# Tuning a minibinder against an ATP-binding protein

The starting design was an 84-residue minibinder that laid its strands and loops against an ATP-binding protein, or possibly one domain of it. All structures and binding outcomes here were computed by a predictive model, and none was measured experimentally.

Target sequence: MRIPFKEFVKKEMEDAAVLIACGLPATNKTETMEVVARLKGYAMLRTDLIRKEVLKNEDIFDEKVAANMDKRRLVYDAMFSRADDLASQGKGVIMDATFISQRLRMRAAEVAAKNNKTFIIQQTQCPEEYSLAKISKRTKENYESNALTPQAYFNNKERFEPVDLDMFKRQYPTLSIVHLVVDTASDSDDEWYVIGKVTR

Starting binder: GETYNVAIFDIEEDDLQFIALATVTSYEEDGDEILIIDVTTAEGDFHFRINLSKNEPDGDDPRTYYIEYTDEDGNRFVLVSRRR

The two are predicted to dock like this:
Amino acid sequence: MRIPFKEFVKKEMEDAAVLIACGLPATNKTETMEVVARLKGYAMLRTDLIRKEVLKNEDIFDEKVAANMDKRRLVYDAMFSRADDLASQGKGVIMDATFISQRLRMRAAEVAAKNNKTFIIQQTQCPEEYSLAKISKRTKENYESNALTPQAYFNNKERFEPVDLDMFKRQYPTLSIVHLVVDTASDSDDEWYVIGKVTR
Amino acid sequence: GETYNVAIFDIEEDDLQFIALATVTSYEEDGDEILIIDVTTAEGDFHFRINLSKNEPDGDDPRTYYIEYTDEDGNRFVLVSRRR
Repeated sequence: MRIPFKEFVKKEMEDAAVLIACGLPATNKTETMEVVARLKGYAMLRTDLIRKEVLKNEDIFDEKVAANMDKRRLVYDAMFSRADDLASQGKGVIMDATFISQRLRMRAAEVAAKNNKTFIIQQTQCPEEYSLAKISKRTKENYESNALTPQAYFNNKERFEPVDLDMFKRQYPTLSIVHLVVDTASDSDDEWYVIGKVTR
Repeated sequence: GETYNVAIFDIEEDDLQFIALATVTSYEEDGDEILIIDVTTAEGDFHFRINLSKNEPDGDDPRTYYIEYTDEDGNRFVLVSRRR
């Protein structure tokens, strides 16, 4: 199949699902999520923005605060908690994070299952040369330490766990799951296409 | 050298890896202020070169810098640093 992404979102995407980003670096993950938020009114949660909010609300450099912090899950726990609240209110929810592992995707699936929402995995896909070209064109003056690099791309590719729909169904047998694959090999969102859809 | 508070987040997990007090070296290069930050932890060694003149501080705290970086092995982190 090859369906214009924006038309798919307008006409076929549910109004209030739990939606996660998934894909290698420089595949336009966040940009596809912004399109969904704009066209369907989903509430959008981004780990990069939540990290900044957590850092402003917690003085992590205060010794008493730091001594009591759970070193794990500061940002993801906040994102999943907010996603649960929004889904319980009947809103469509986007979680824009790397979601490189099935473990992290399972936590997002739990939010959908708990709130009786469809779980959508929107996986972006580009030819490797497209993504590497995007990486090479970034403004170097904004990154004096190691920026996103080809090495980061390939490390992510090696660590990237394939989406395993059976794992979600084993844990949540009644969860409705949609796995979308979106070809995002263009700088224009008018040239993005849904090229795969698996419903479980 | 000067002392900085640093916090490191693994971008892929968005987990706080550590918070440390780092001793840093600063110098001027072509009119820019450069920091060299070296941190040794149980989880590894970290080396940062930060051009303060080209990195904008957090808008709410002019002493706080937020920098994405990739180490030599391709691991991605966010460094949050605050000049004391």

Binder residues A7, F9, I19 and V80 covered a hydrophobic patch formed by target L55, I60 and F61. The binder's acidic E13 and D14 paired with target R103 and R51, respectively, and its D58 and D60 with target K56.

Each mutant was compared with the parent sequence, the best design up to that point. Residues belong to the binder unless assigned to the target.

## 1. F9D/D15E/T70W

F9D/D15E/T70W underperformed badly in silico and was discarded. The mutant could not be placed reliably on the target. F9 had rested on target R51 and L55, while T70 had hydrogen-bonded to the backbone of target A147. Charge beside a hydrophobic patch and bulk at a small polar site were both plausible liabilities.

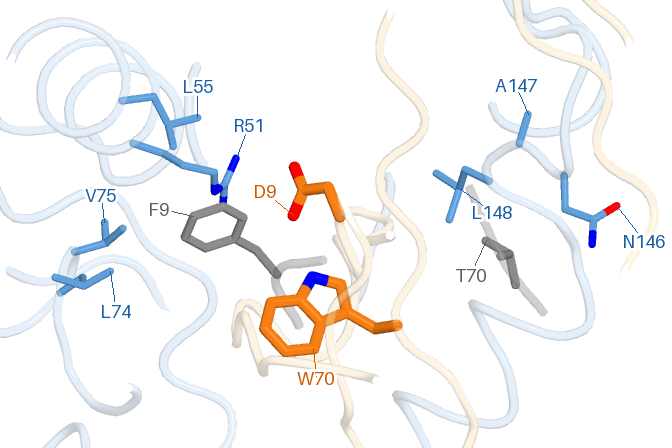
T70W and F9D overlaid on the parent pose near target R51, L55 and A147, with old side chains gray, new ones orange and target residues blue. Dashes in these pictures mark polar contacts in a single prediction; only those that persist from model to model count as bonds in the text.

## 2. A7Y/L16Q/V78W

A7Y/L16Q/V78W was predicted to be very harmful and was dropped. A7 had fitted against target I60 and F61, and V78 against target R51. Large rings may have overcrowded these sites, although no dependable pose emerged to show it.

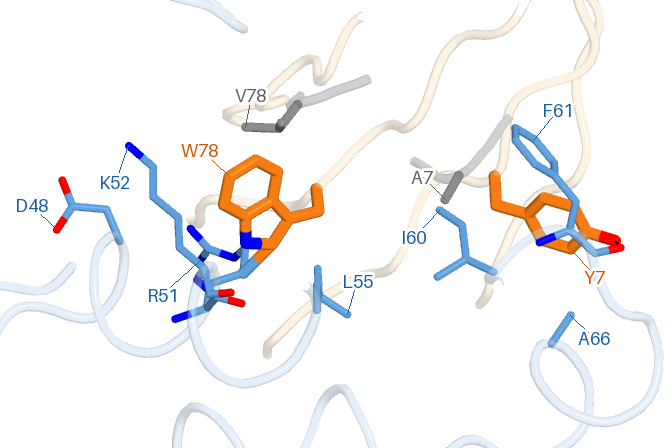
A7Y and V78W beside target R51, L55, I60 and F61.

## 3. D14K/R49N/N51R/V78D

The parent sequence far outperformed D14K/R49N/N51R/V78D in silico and was retained. D14 and R49 had formed salt bridges with target R51 and E144, respectively. The mutant's placement was uncertain, but neither replacement could preserve its pairing, and K14 may have repelled the target arginine.

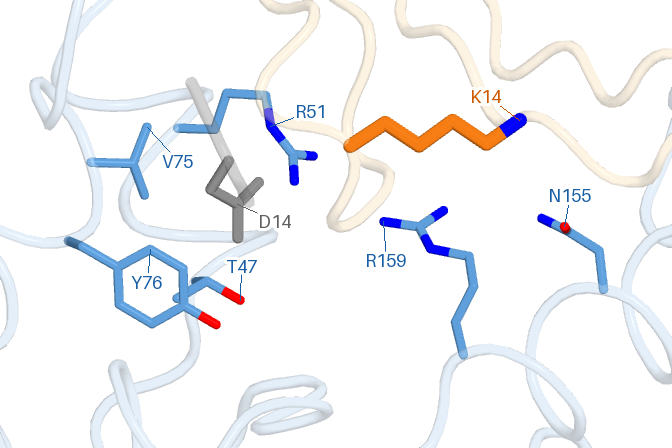
D14K overlaid on the parent pose among target T47, R51 and Y76.

## 4. V6F/L16Q/V80W

V6F/L16Q/V80W was predicted to be helpful and became the parent sequence. In a shifted pose, W80 kept valine's contacts with target L55 and F61 and also reached target K52, K56 and I60. Q16 settled against target L55 and M69, while position 6 still only grazed target F61. No single mutation could be credited.

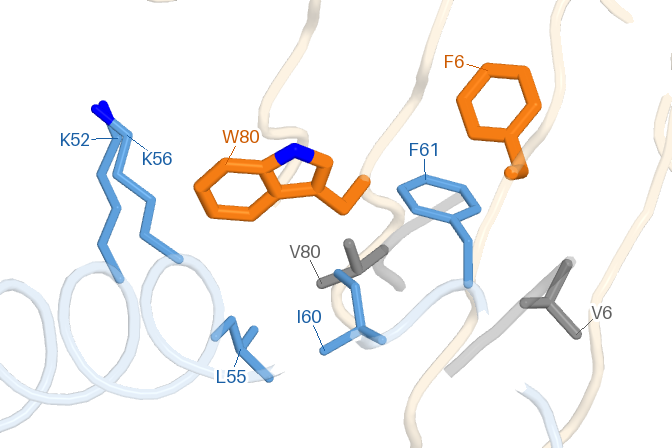
V80W and V6F with target K52, L55, K56, I60 and F61.

## 5. F18Y

F18Y was predicted to be harmless but brought no gain, so it was not kept. Both rings lay against target E63, A66 and A67, and the hydrogen bond from the binder backbone to target D70 survived. The added hydroxyl apparently contributed little.

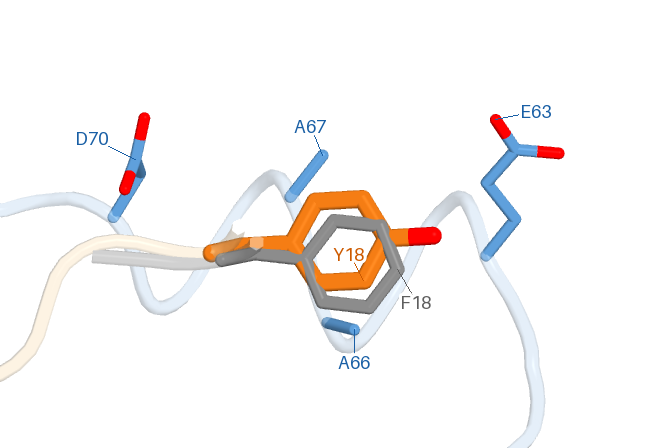
F18Y beside target E63, A66, A67 and D70.

## 6. N5D/Q16L/Q17E/F18Y

N5D/Q16L/Q17E/F18Y outperformed the parent sequence in silico and replaced it. The restored L16 touched target R51 and L55, E17 made fuller contact with target D70, and D5 stayed on target F61. Nearby, F9 gained target M69. Better nonpolar packing may have outweighed the loss of D14's salt bridge, but the individual contributions were unresolved.

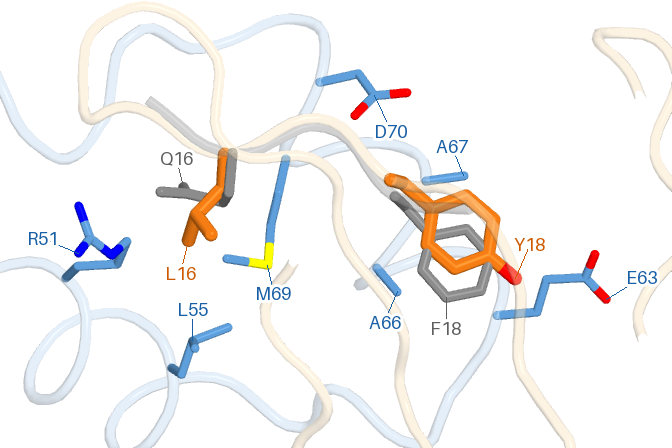
Q16L and F18Y with target R51, L55, A66 and A67.

## 7. E68D

E68D underperformed in silico and was set aside. Glutamate had formed a salt bridge with target R51 and a backbone-to-backbone hydrogen bond with target N146. Aspartate, one carbon shorter, instead leaned on target A147, and the binder moved. Lost reach probably mattered in this background.

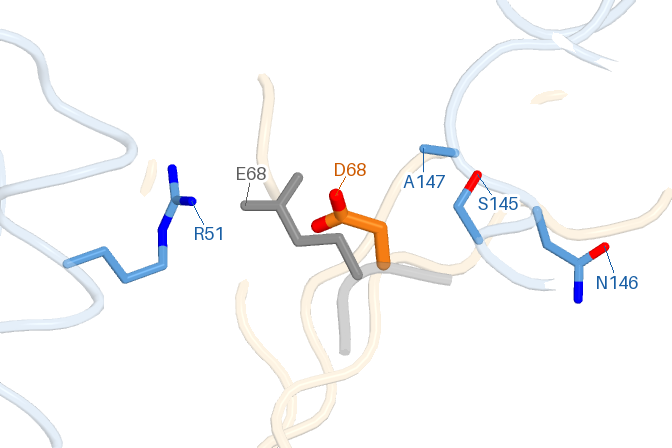
E68D near target R51, N146 and A147.

## 8. F6M/D15A/E17Q

Predicted to be severely harmful, F6M/D15A/E17Q was rejected. No convincing complex emerged. D15 had hydrogen-bonded to the backbone of target V75 and Y76, which alanine's methyl group cannot do. That loss was a likely cause, though the other mutations could have contributed.

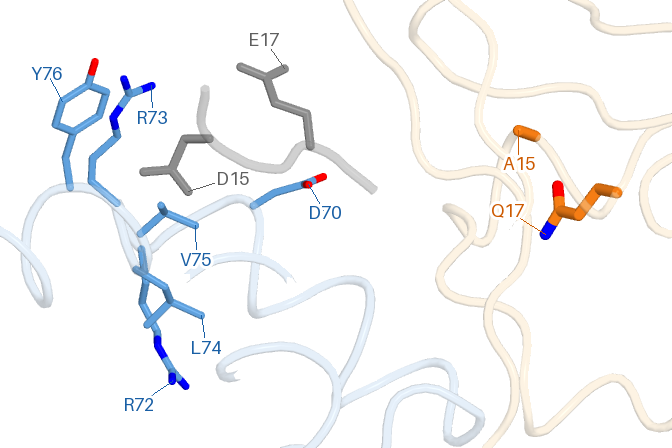
D15A and E17Q overlaid on the parent pose near target D70, R73, V75 and Y76.

## 9. W80V

The reversion W80V was predicted to be helpful and was carried forward. Valine gave up tryptophan's contacts with target K52, K56 and F61 but kept target L55 and I60, while V78 gained target L55. The smaller side chain may have let the strand seat better despite touching fewer residues.

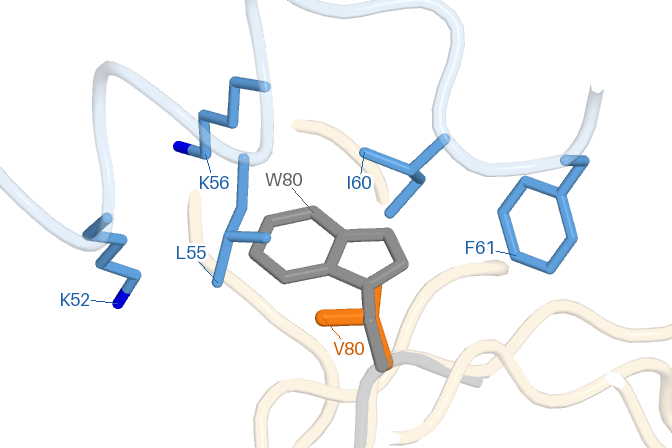
W80V beside target L55, I60 and F61.

## 10. D15Y/E17S/E68D/R82W

D15Y/E17S/E68D/R82W underperformed by a wide margin in silico, leaving the parent sequence in place. The pose changed, with Y15 meeting target R72 instead of bonding to the target backbone. D68 lacked the salt bridge to target R51, whereas W82 remained on target F61. The lost polar anchors may together explain the decline.

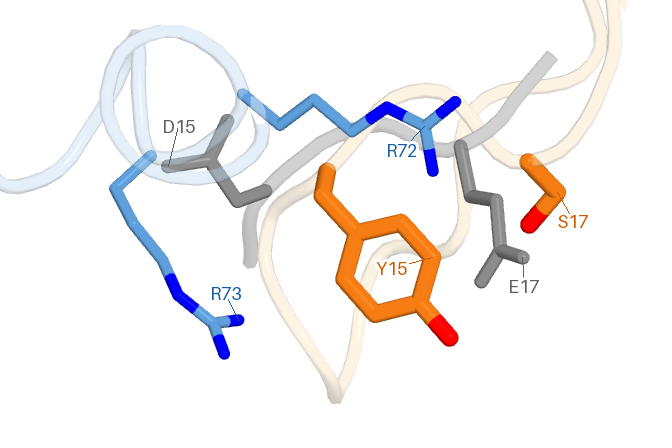
D15Y and E17S near target R72 and R73, with the parent overlaid on the mutant pose.

## 11. R82M

R82M was predicted to be very harmful and was not adopted. Both side chains rested on target F61, so the local contacts did not explain the result. The binder did shift, however, pulling A7 and F9 off target I60.

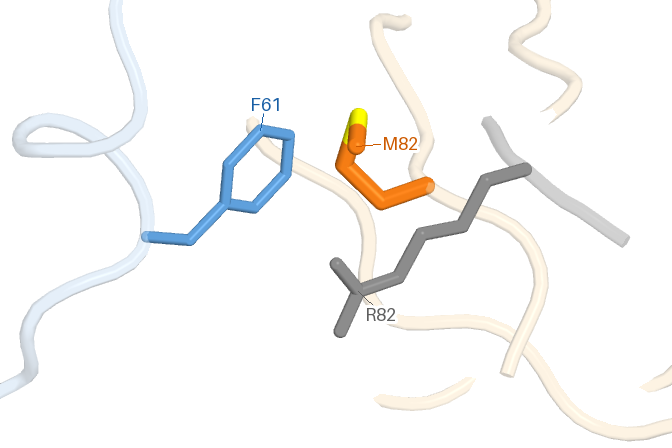
R82M beside target F61.

## 12. D14L/E17Y/R82I

In silico, D14L/E17Y/R82I greatly underperformed the parent sequence, which stood. The mutant found no reliable pose. D14 had hydrogen-bonded to target T47, Y76 and T98, a polar site that leucine seemed ill suited to fill. Replacing R82 may have added to the damage.

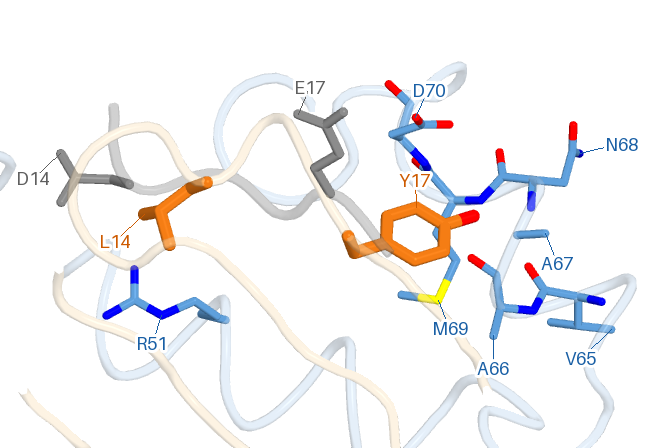
D14L and E17Y overlaid on the parent pose near target R51, M69 and D70.

## 13. E12D/E13Y/L16K

E12D/E13Y/L16K was discarded after underperforming sharply in silico. D12 preserved the salt bridge to target R159, but Y13 lost the one to target R103. K16 made no lasting contact where leucine had nestled against target R51, L55 and V75. Positions 13 and 16 therefore seemed the likelier causes.

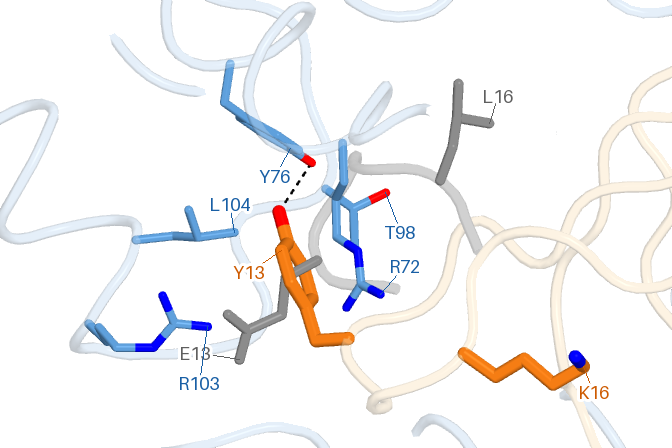
E13Y and L16K with target Y76, R103 and L104, the parent overlaid on the mutant pose.

## 14. D10E/E68D/R76Q

D10E/E68D/R76Q outperformed the parent sequence in silico and was adopted. R76 had sat near the like-charged target R51, whereas neutral Q76 lay against target A152. D68 again lacked the salt bridge to target R51, and position 10 had no stable contact either way. Relieving the repulsion may have made that bridge dispensable, which would explain why E68D alone had fared differently.

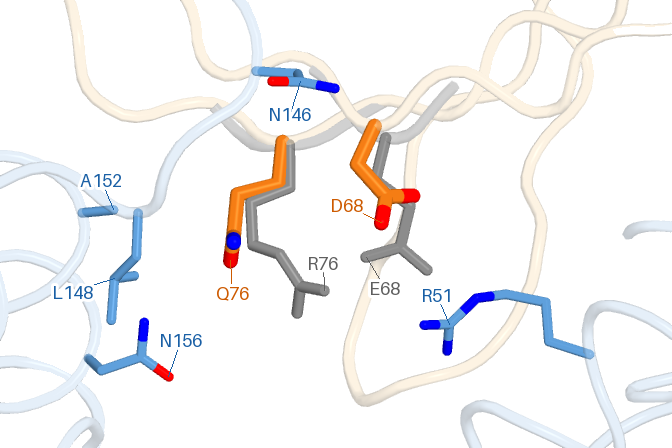
E68D and R76Q near target R51, N146 and A152.

## 15. Y18L/T64I/R82A

Y18L/T64I/R82A was predicted to be highly harmful and was not kept. Its pose was unresolved. Y18 had covered target A66 and A67 and hydrogen-bonded to target E63, while R82 had touched target F61. Losing these probably mattered more than changing T64, which had no consistent target partner.

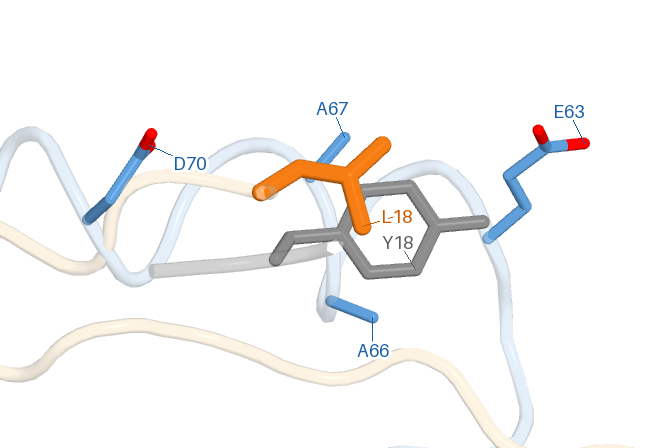
Y18L overlaid on the parent pose beside target E63, A66 and A67.

## The final design

Mutant 14 was the best overall, far outperforming the start in silico with a confidently predicted interface. It carried N5D/V6F/D10E/Q17E/F18Y/E68D/R76Q.

Final binder: GETYDFAIFEIEEDDLEYIALATVTSYEEDGDEILIIDVTTAEGDFHFRINLSKNEPDGDDPRTYYIDYTDEDGNQFVLVSRRR

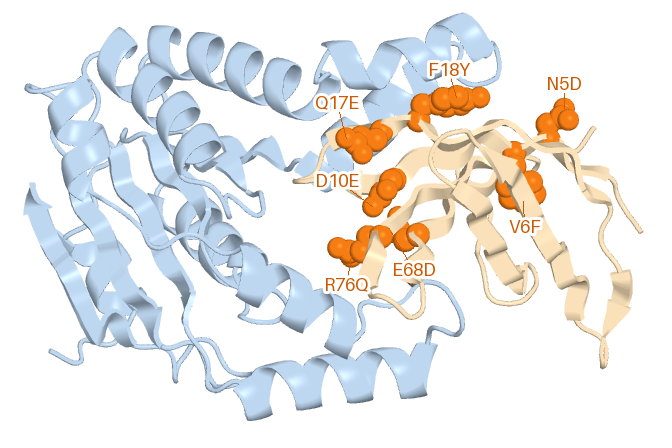
The final complex, with the target pale blue, the binder pale orange and side chains that differ from the start as orange spheres.

## What this target wants

The predictions favored nonpolar cover for target L55, I60 and F61, supplied by binder A7, F9, L16, V78 and V80. Valine beat tryptophan at position 80 in a direct comparison. At position 18, either phenylalanine or tyrosine suited target A66 and A67.

They also favored acidic residues at binder positions 12 to 15. E12 paired with target R159, D14 bonded to target T47, Y76 and T98, and D15 engaged target R73 and the adjoining backbone. Binder D58 and D60 complemented target K56. Near target R51, neutral Q76 with D68 was preferred, though only tested as part of a combination.

The clearest changes to avoid were replacing R82 and shortening E68 on its own. Combined mutants also argued, less directly, against large rings at positions 7 and 78, charge at 9, 16 or 78, and removing the carboxylates at 13 to 15.